# Reading the interface between a minibinder and a phage head-tail adaptor

The starting design is a 78-residue helical minibinder that lays its first and third helices against the target, a phage head-tail adaptor.

Target sequence: MPLVTSISQLNEPITLVSYTMGNVNGVPVNNVRKEHFTTWALVLSQYLSEVKASVGTKLEDTVTFVVRYDQPETILNSWRIEWQEKQYDIVKLTPDTAKKQWTTIIGKPVANK

Starting binder: NNEDEEEEYFDAVIQIIVGIAIAIARIASGMSPEARHLIRRTKRQIRKLLEDEELSPEEKQFLRQLMRLLEELERALQ

Here is the predicted structure of the unmutated complex.
Amino acid sequence: MPLVTSISQLNEPITLVSYTMGNVNGVPVNNVRKEHFTTWALVLSQYLSEVKASVGTKLEDTVTFVVRYDQPETILNSWRIEWQEKQYDIVKLTPDTAKKQWTTIIGKPVANK
Amino acid sequence: NNEDEEEEYFDAVIQIIVGIAIAIARIASGMSPEARHLIRRTKRQIRKLLEDEELSPEEKQFLRQLMRLLEELERALQ
């Protein structure tokens, strides 16, 4: 399967979100969603899907997102990514501090129904 | 011990995946020398794992497929 011809642009929108404790009418609630920002990403699930199937363990179902280094806020490991109506926990966040061009985010789908 | 070795393998695989992702982004942005350098370094990391680790056949196949992907990226740079 030639993956090189599908090297794409950063053309997938993803949204960075977090969940915190909040207060509704004086009552503490958990799971208050805060939307931080939306940015364009290169999504690499296609490039790795064949390979991940052969391992079938810790990397199964992960999706790799590549975004520009410059973002409106510093992305935190505690945040989640929303992409295609699914949420992903950040497993690894790797900014390229040397070249300051890209940040790589490996996400694992949030286990919910 | 086995738990430390499994965690080291997992961390190394993560670094390889990150290397591939950045190499692709560098190719897409026309940063050919930087992409080539990263591809070569990432291939070396894979070769090291294949030689230094007692890996299952599935793990070896996984690493070989990552190597093939890097070779495709390298050919794209000419």

Helix 1 makes most of the contacts, running a largely hydrophobic face from target K58 and L59, across strand residues K92, T94 and I106, to W102. Binder R26 adds a salt bridge to target D96. Helix 3 rests on target V51 and reaches the target's N-terminal end.

All structures and binding changes here are computed by a model, and none is measured. Each mutant is built on the current lead, initially the starting design, and compared with it. Edits are always to the binder.

## The contact faces of helices 1 and 3

What happens with A21Y and L69V? Binder A21 lightly touches target L44, T64, V66 and T104, and L69 rests on target L3. The pair is predicted to be deleterious, and the model cannot place the binder reliably. Tyrosine may crowd a spot sized for alanine, though shortening residue 69 could also matter.

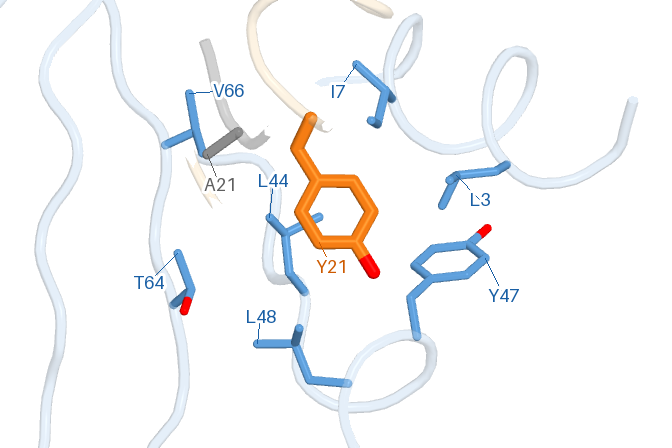
A21Y near target L44, Y47, T64 and V66, with the old side chain gray, the new one orange and target residues blue. In every panel, a dashed line is a polar contact in that particular model; the text counts only contacts that most of the models share.

What about two glycines, V13G and S29G? The valine lies against target L59, while the serine just brushes target W102. This mutant is predicted to be deleterious, with no dependable binding geometry. Glycine offers no side chain for packing and tends to loosen helices, so both edits could unsettle helix 1.

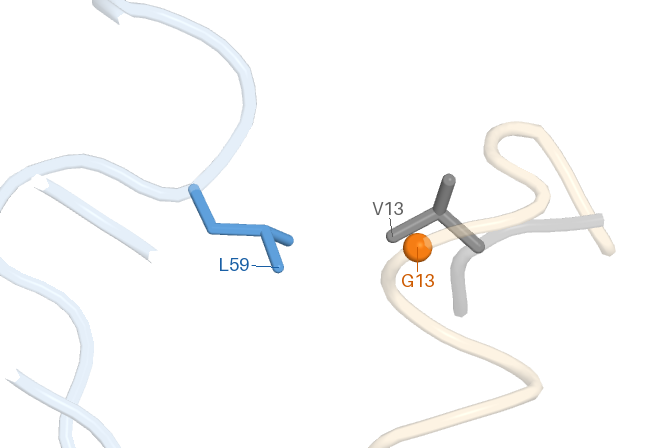
V13G beside target L59.

How do A21S, R26P and E58L fare? A21 sits by target L44 and T64, R26 pairs with target D96, and E58 grazes target S54. Together they are predicted to be deleterious, leaving the binder's placement uncertain. Proline is a natural suspect, since it cannot keep the salt bridge and interrupts a helix's backbone hydrogen bonds.

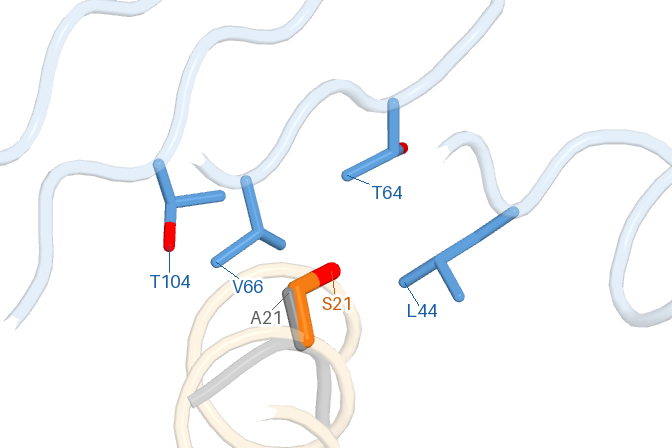
A21S among target L44, T64, V66 and T104.

Suppose we combine F10S, E58H, Q65W and L66I? F10 covers target K58 and L59, E58 is at the edge of target S54, and Q65 and L66 both meet target V51. The combination is predicted to be deleterious, and no trustworthy complex emerges. Serine may give up too much hydrophobic surface, or tryptophan may be too bulky.

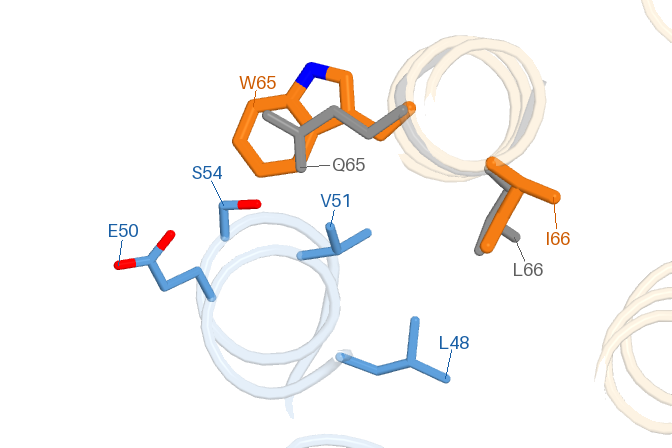
Q65W and L66I facing target L48, E50, V51 and S54.

## Along the helices toward the target's N-terminus

What if helix 3 takes E58R, Q65L, E72N and A76M? The old residues respectively skim target S54, contact V51, hydrogen-bond to the L3 backbone and lean on V4. The net effect is predicted to be neutral, so the lead stands. R58 now packs against target S54, L65 stays on V51, and M76 reaches both V4 and I7, but N72 loses the hydrogen bond. Gains and losses may cancel, or these contacts may count for little.

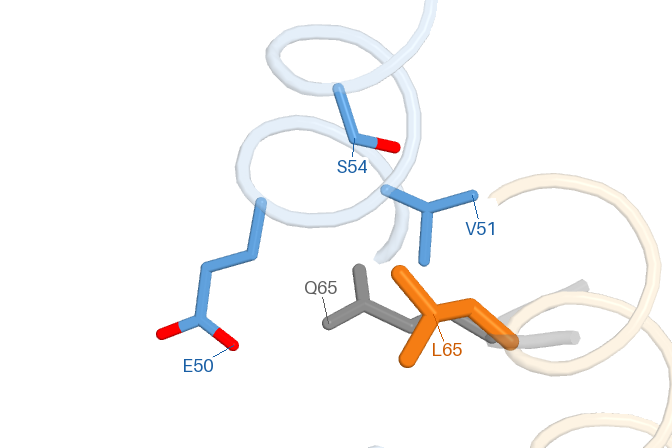
Q65L alongside target E50, V51 and S54.

And I14A with E72Q? I14 sits on target K92 and I106, and E72 holds the backbone of target L3. This pair is predicted to be neutral and is not kept. A14 retains only K92, Q72 drops the hydrogen bond, and binder I17 picks up target T64. With the same bond lost twice at no net cost, it looks dispensable.

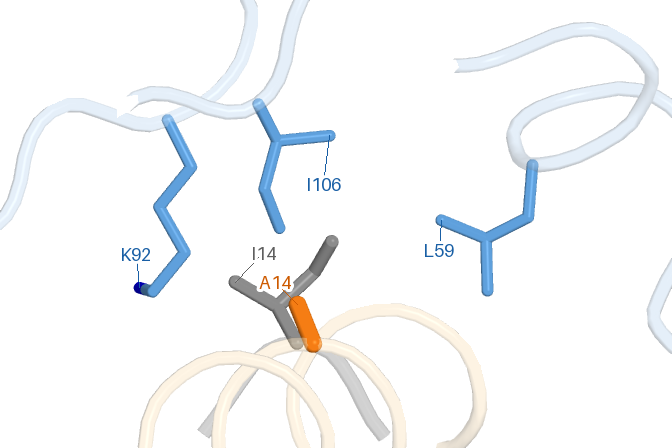
I14A near target L59, K92 and I106.

Where do A25T and A76M take us? A25 lies against target W102, and A76 against target V4. The edits are predicted to be deleterious, and the model finds no convincing way to dock the mutant. Because A76M appeared in a neutral mutant, suspicion falls on threonine, whose branched side chain suits helices poorly and may crowd the tryptophan.

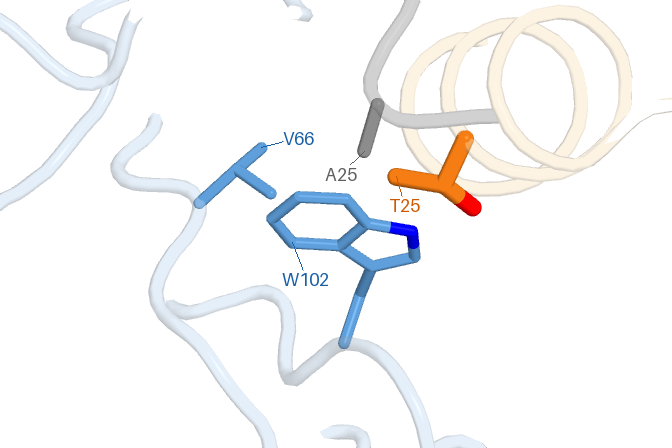
A25T next to target V66 and W102.

## The target's strands and the helix around V51

Now, what of F10V, I14L, V18S and F62T? F10 contacts target K58 and L59; I14, target K92 and I106; V18, target T94 and T104; and F62, target V51, V55 and L59. The set is predicted to be beneficial, and it becomes the current lead.

V10 keeps its partners, while L14 adds target L59 and V91. S18 hydrogen-bonds to target T94, and T62 to target S54. Binder D11 gains a salt bridge with target K92, and binder I17 and L69 reach target L48. Perhaps removing two aromatic rings lets the helices settle differently while small hydroxyl groups find polar partners, but no single edit can claim the credit.

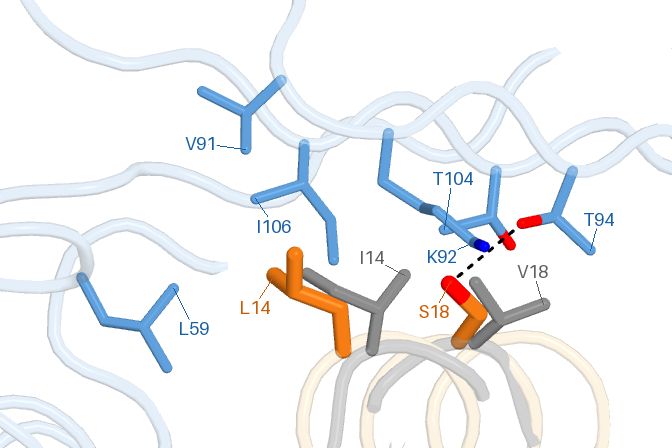
I14L and V18S over target L59, V91, K92, T94, T104 and I106.

What follows from E34H and L66I? E34, in helix 2, lies along target K99, and L66 touches target V51. Jointly they are predicted to be beneficial, and both are carried forward. H34 adds a hydrogen bond to K99, and I66 remains on V51. That bond is a plausible contributor, although the isoleucine could simply fit better.

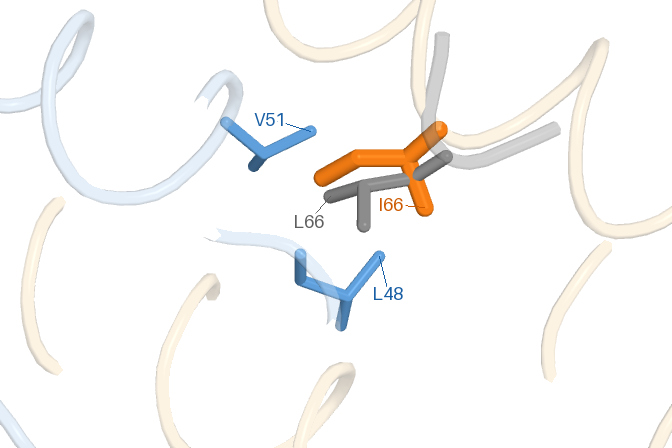
L66I by target L48 and V51.

How does the lead respond to I17T, A21S, R26L and L73F? I17 nestles among target L48, K52 and I106, and R26 bridges to target D96. A21 is close to target L44 and T64, and L73 only grazes target V4. This mutant is predicted to be strongly deleterious, with no reliable placement. Putting two hydroxyl groups into a largely hydrophobic contact while removing the D96 partner may compound the damage.

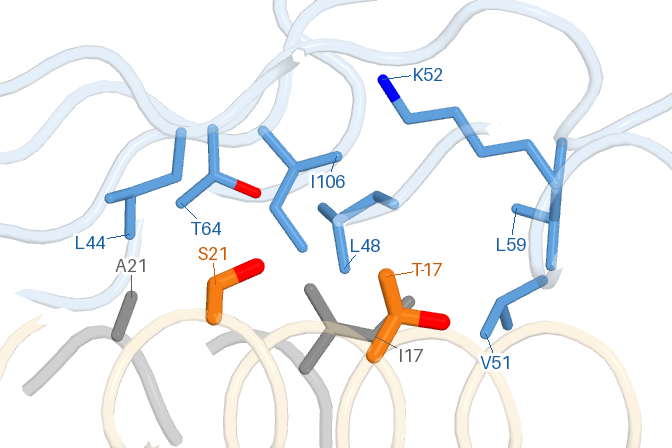
I17T and A21S amid target L44, L48, K52, T64 and I106.

What would you expect of I27Q, H37R and Q65L? I27 rests on target V4, H37 has no consistent target partner, and Q65 meets target V51. The trio is predicted to be beneficial and passes into the current lead. L65 spans target E50 and V51, whereas Q27 and R37 make no lasting target contact. Binder E6 gains a salt bridge to target K58, and I24 reaches target V4. Leucine's nonpolar surface may help, but Q65L also appeared in a neutral mutant, so the cause is unsettled.

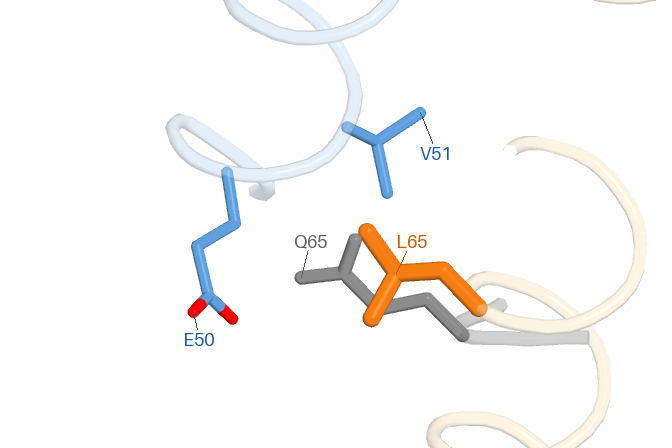
Q65L against target E50 and V51.

Next, how about Q15M, I17L, A28L and L65E? Q15 touches target K92; I17, target L48, K52 and I106; A28, target I7; and L65, target E50 and V51. These edits are predicted to be deleterious. M15 leaves K92, L17 loses I106, L28 and E65 make only glancing contact, and binder E6's salt bridge disappears. Thinner packing is a likely cause, and E65 may be repelled by target E50.

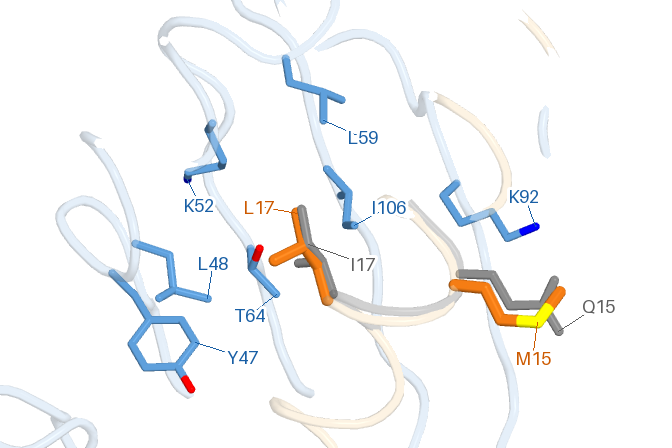
I17L and Q15M near target L48, K52, K92 and I106.

## The target loop from D96 to Q101

What do I22L, R26Y and M31E bring? I22 packs against target D96, R26 salt-bridges to it and touches target K99, and M31 lies on target K99 and Q101. The mutant is predicted to be beneficial and takes over as the current lead.

L22 adds target W102. Y26 hydrogen-bonds to D96 while lying against K99, Q101 and W102, and E31 forms a salt bridge with K99. Tyrosine plausibly suits this site because it offers a hydrogen-bond donor and a broad ring together. The gain comes even though binder S18 loses its hold on target T94 and T104.

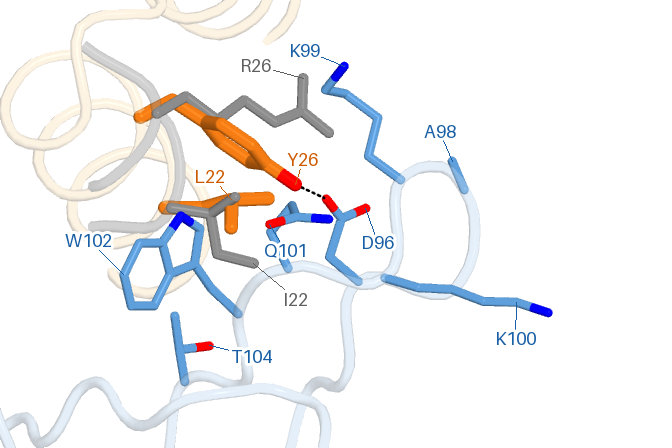
R26Y and I22L around target D96, K99, Q101 and W102.

Where do S29A, H34D and K60R leave things? S29 brushes target I7 and W102, H34 packs against target K99, and K60 has no regular target contact. The combination is predicted to be deleterious. Yet D34 makes a salt bridge to K99, binder S18 regains target T94, and A29 and R60 change little. The contacts do not explain the loss.

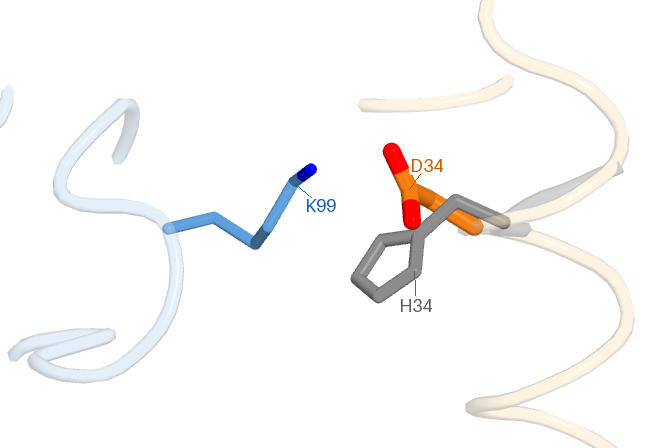
H34D beside target K99.

## The surface around target Y47 and the N-terminus

What happens with E6Q, A21Y, A28G and L77V? E6 now only grazes target K58, A21 sits lightly by target L44 and T64, A28 skims target V4, S6 and I7, and L77 has no steady partner. The prediction is that this set is deleterious. Y21 packs against target L44, Y47, L48 and T64 and hydrogen-bonds to the Y47 backbone, but binder V13 loses target L59 and Q6 leaves K58. The ring may shift the helix, or glycine may weaken it.

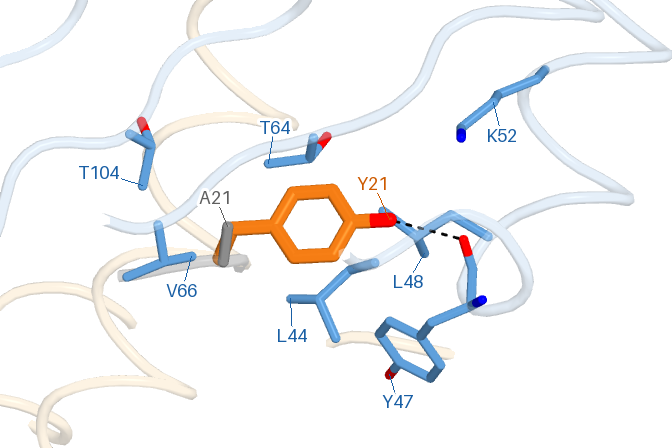
A21Y among target L44, Y47, L48 and T64.

How will H34D do alongside L38V and L73N? H34 rests on target K99, L38 makes no stable target contact, and L73 just reaches target Y47. Together these are predicted to be deleterious. N73 hydrogen-bonds to the backbone of target M1 and L3, V38 still has no partner, and D34 bridges to K99. However, binder Y26 and E31 lose their K99 contacts. Aspartate may compete for a lysine that is already well served.

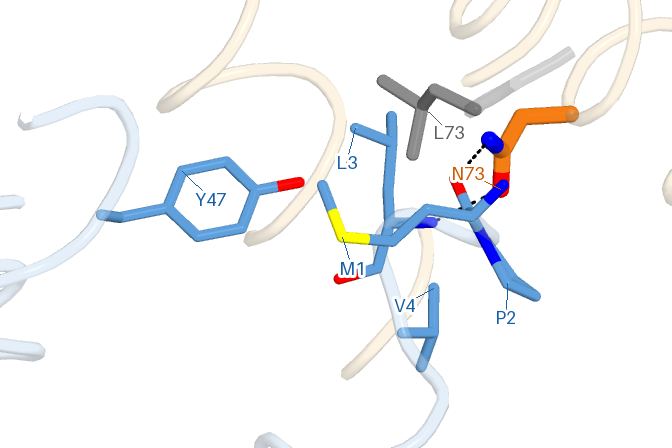
L73N near target M1, P2, L3 and Y47.

What about Q15D with I24V? Q15 is at the fringe of target K92, while I24 packs on target V4, L44 and Y47. The pair is predicted to be neutral, leaving the lead unchanged. D15 gains a salt bridge to K92, and V24 keeps Y47 but trades V4 and L44 for I7. The added charge pair may offset a smaller hydrophobic side chain.

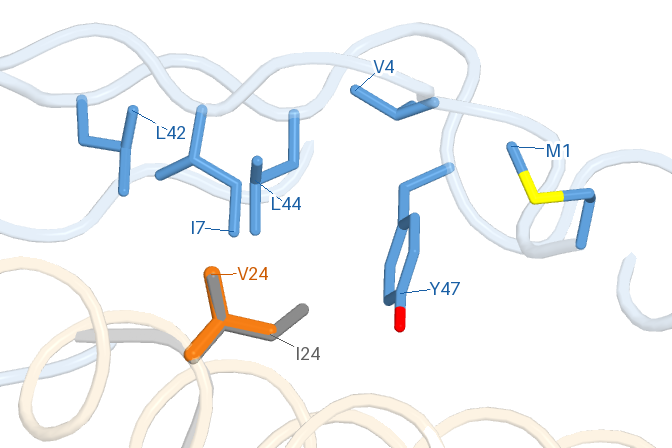
I24V facing target V4, I7, L44 and Y47.

And A28L, L69I and A76M? All three old residues make only light contact: A28 with target V4, S6 and I7, L69 with target Y47, E50 and V51, and A76 with target P2. This mutant is predicted to be neutral and is set aside. I69 packs on target L48 and M76 on target M1, L28 remains marginal, and binder T62 loses packing against target S54. Extra bulk here seems to rearrange contacts without improving the fit.

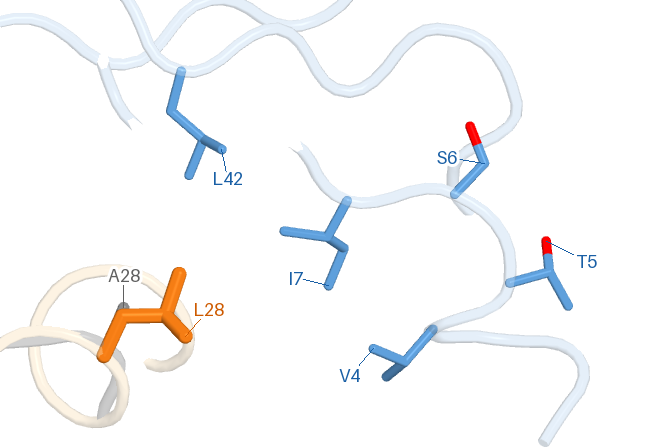
A28L near target V4, S6, I7 and L42.

## The whole interface

The best design is the lead established by I22L, R26Y and M31E. It also carries F10V, I14L, V18S, I27Q, E34H, H37R, F62T, Q65L and L66I. Its predicted binding is far better than the start's, and the interface is modelled with confidence.

Final binder: NNEDEEEEYVDAVLQIISGIALAIAYQASGESPHARRLIRRTKRQIRKLLEDEELSPEEKQTLRLIMRLLEELERALQ

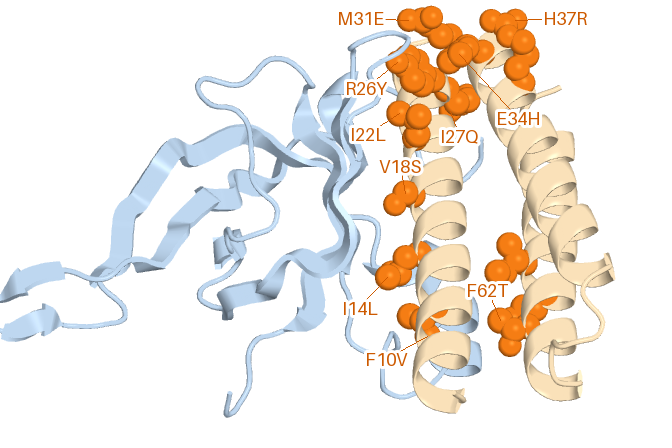
The final complex, with the target pale blue, the binder pale orange and side chains that differ from the start as orange spheres.

What, then, does this target want? The predictions favor an aliphatic stripe along helix 1: V10, V13 and L14 around target L59, I17 against target L48 and I106, and I20 and I24 on target Y47, with alanine kept at 21 and 25. On helix 3 they favor a small hydroxyl side chain at 62 for target S54 and aliphatic residues at 65 and 66 for target E50 and V51.

Near the target's loop, the favored arrangement is leucine at 22 and tyrosine at 26 against D96 and W102, with glutamate at 31 and histidine at 34 attending K99. Binder D11 supplies a complementary charge for target K92.

Since edits always came in groups, the cautions are inferences. The predictions disfavor mutants with glycine or proline in helix 1, polar or bulky replacements at 21, threonine at 17 or 25, or an acid at 34 or 65. Added contacts with the target's extreme N-terminus bring no evident predicted gain.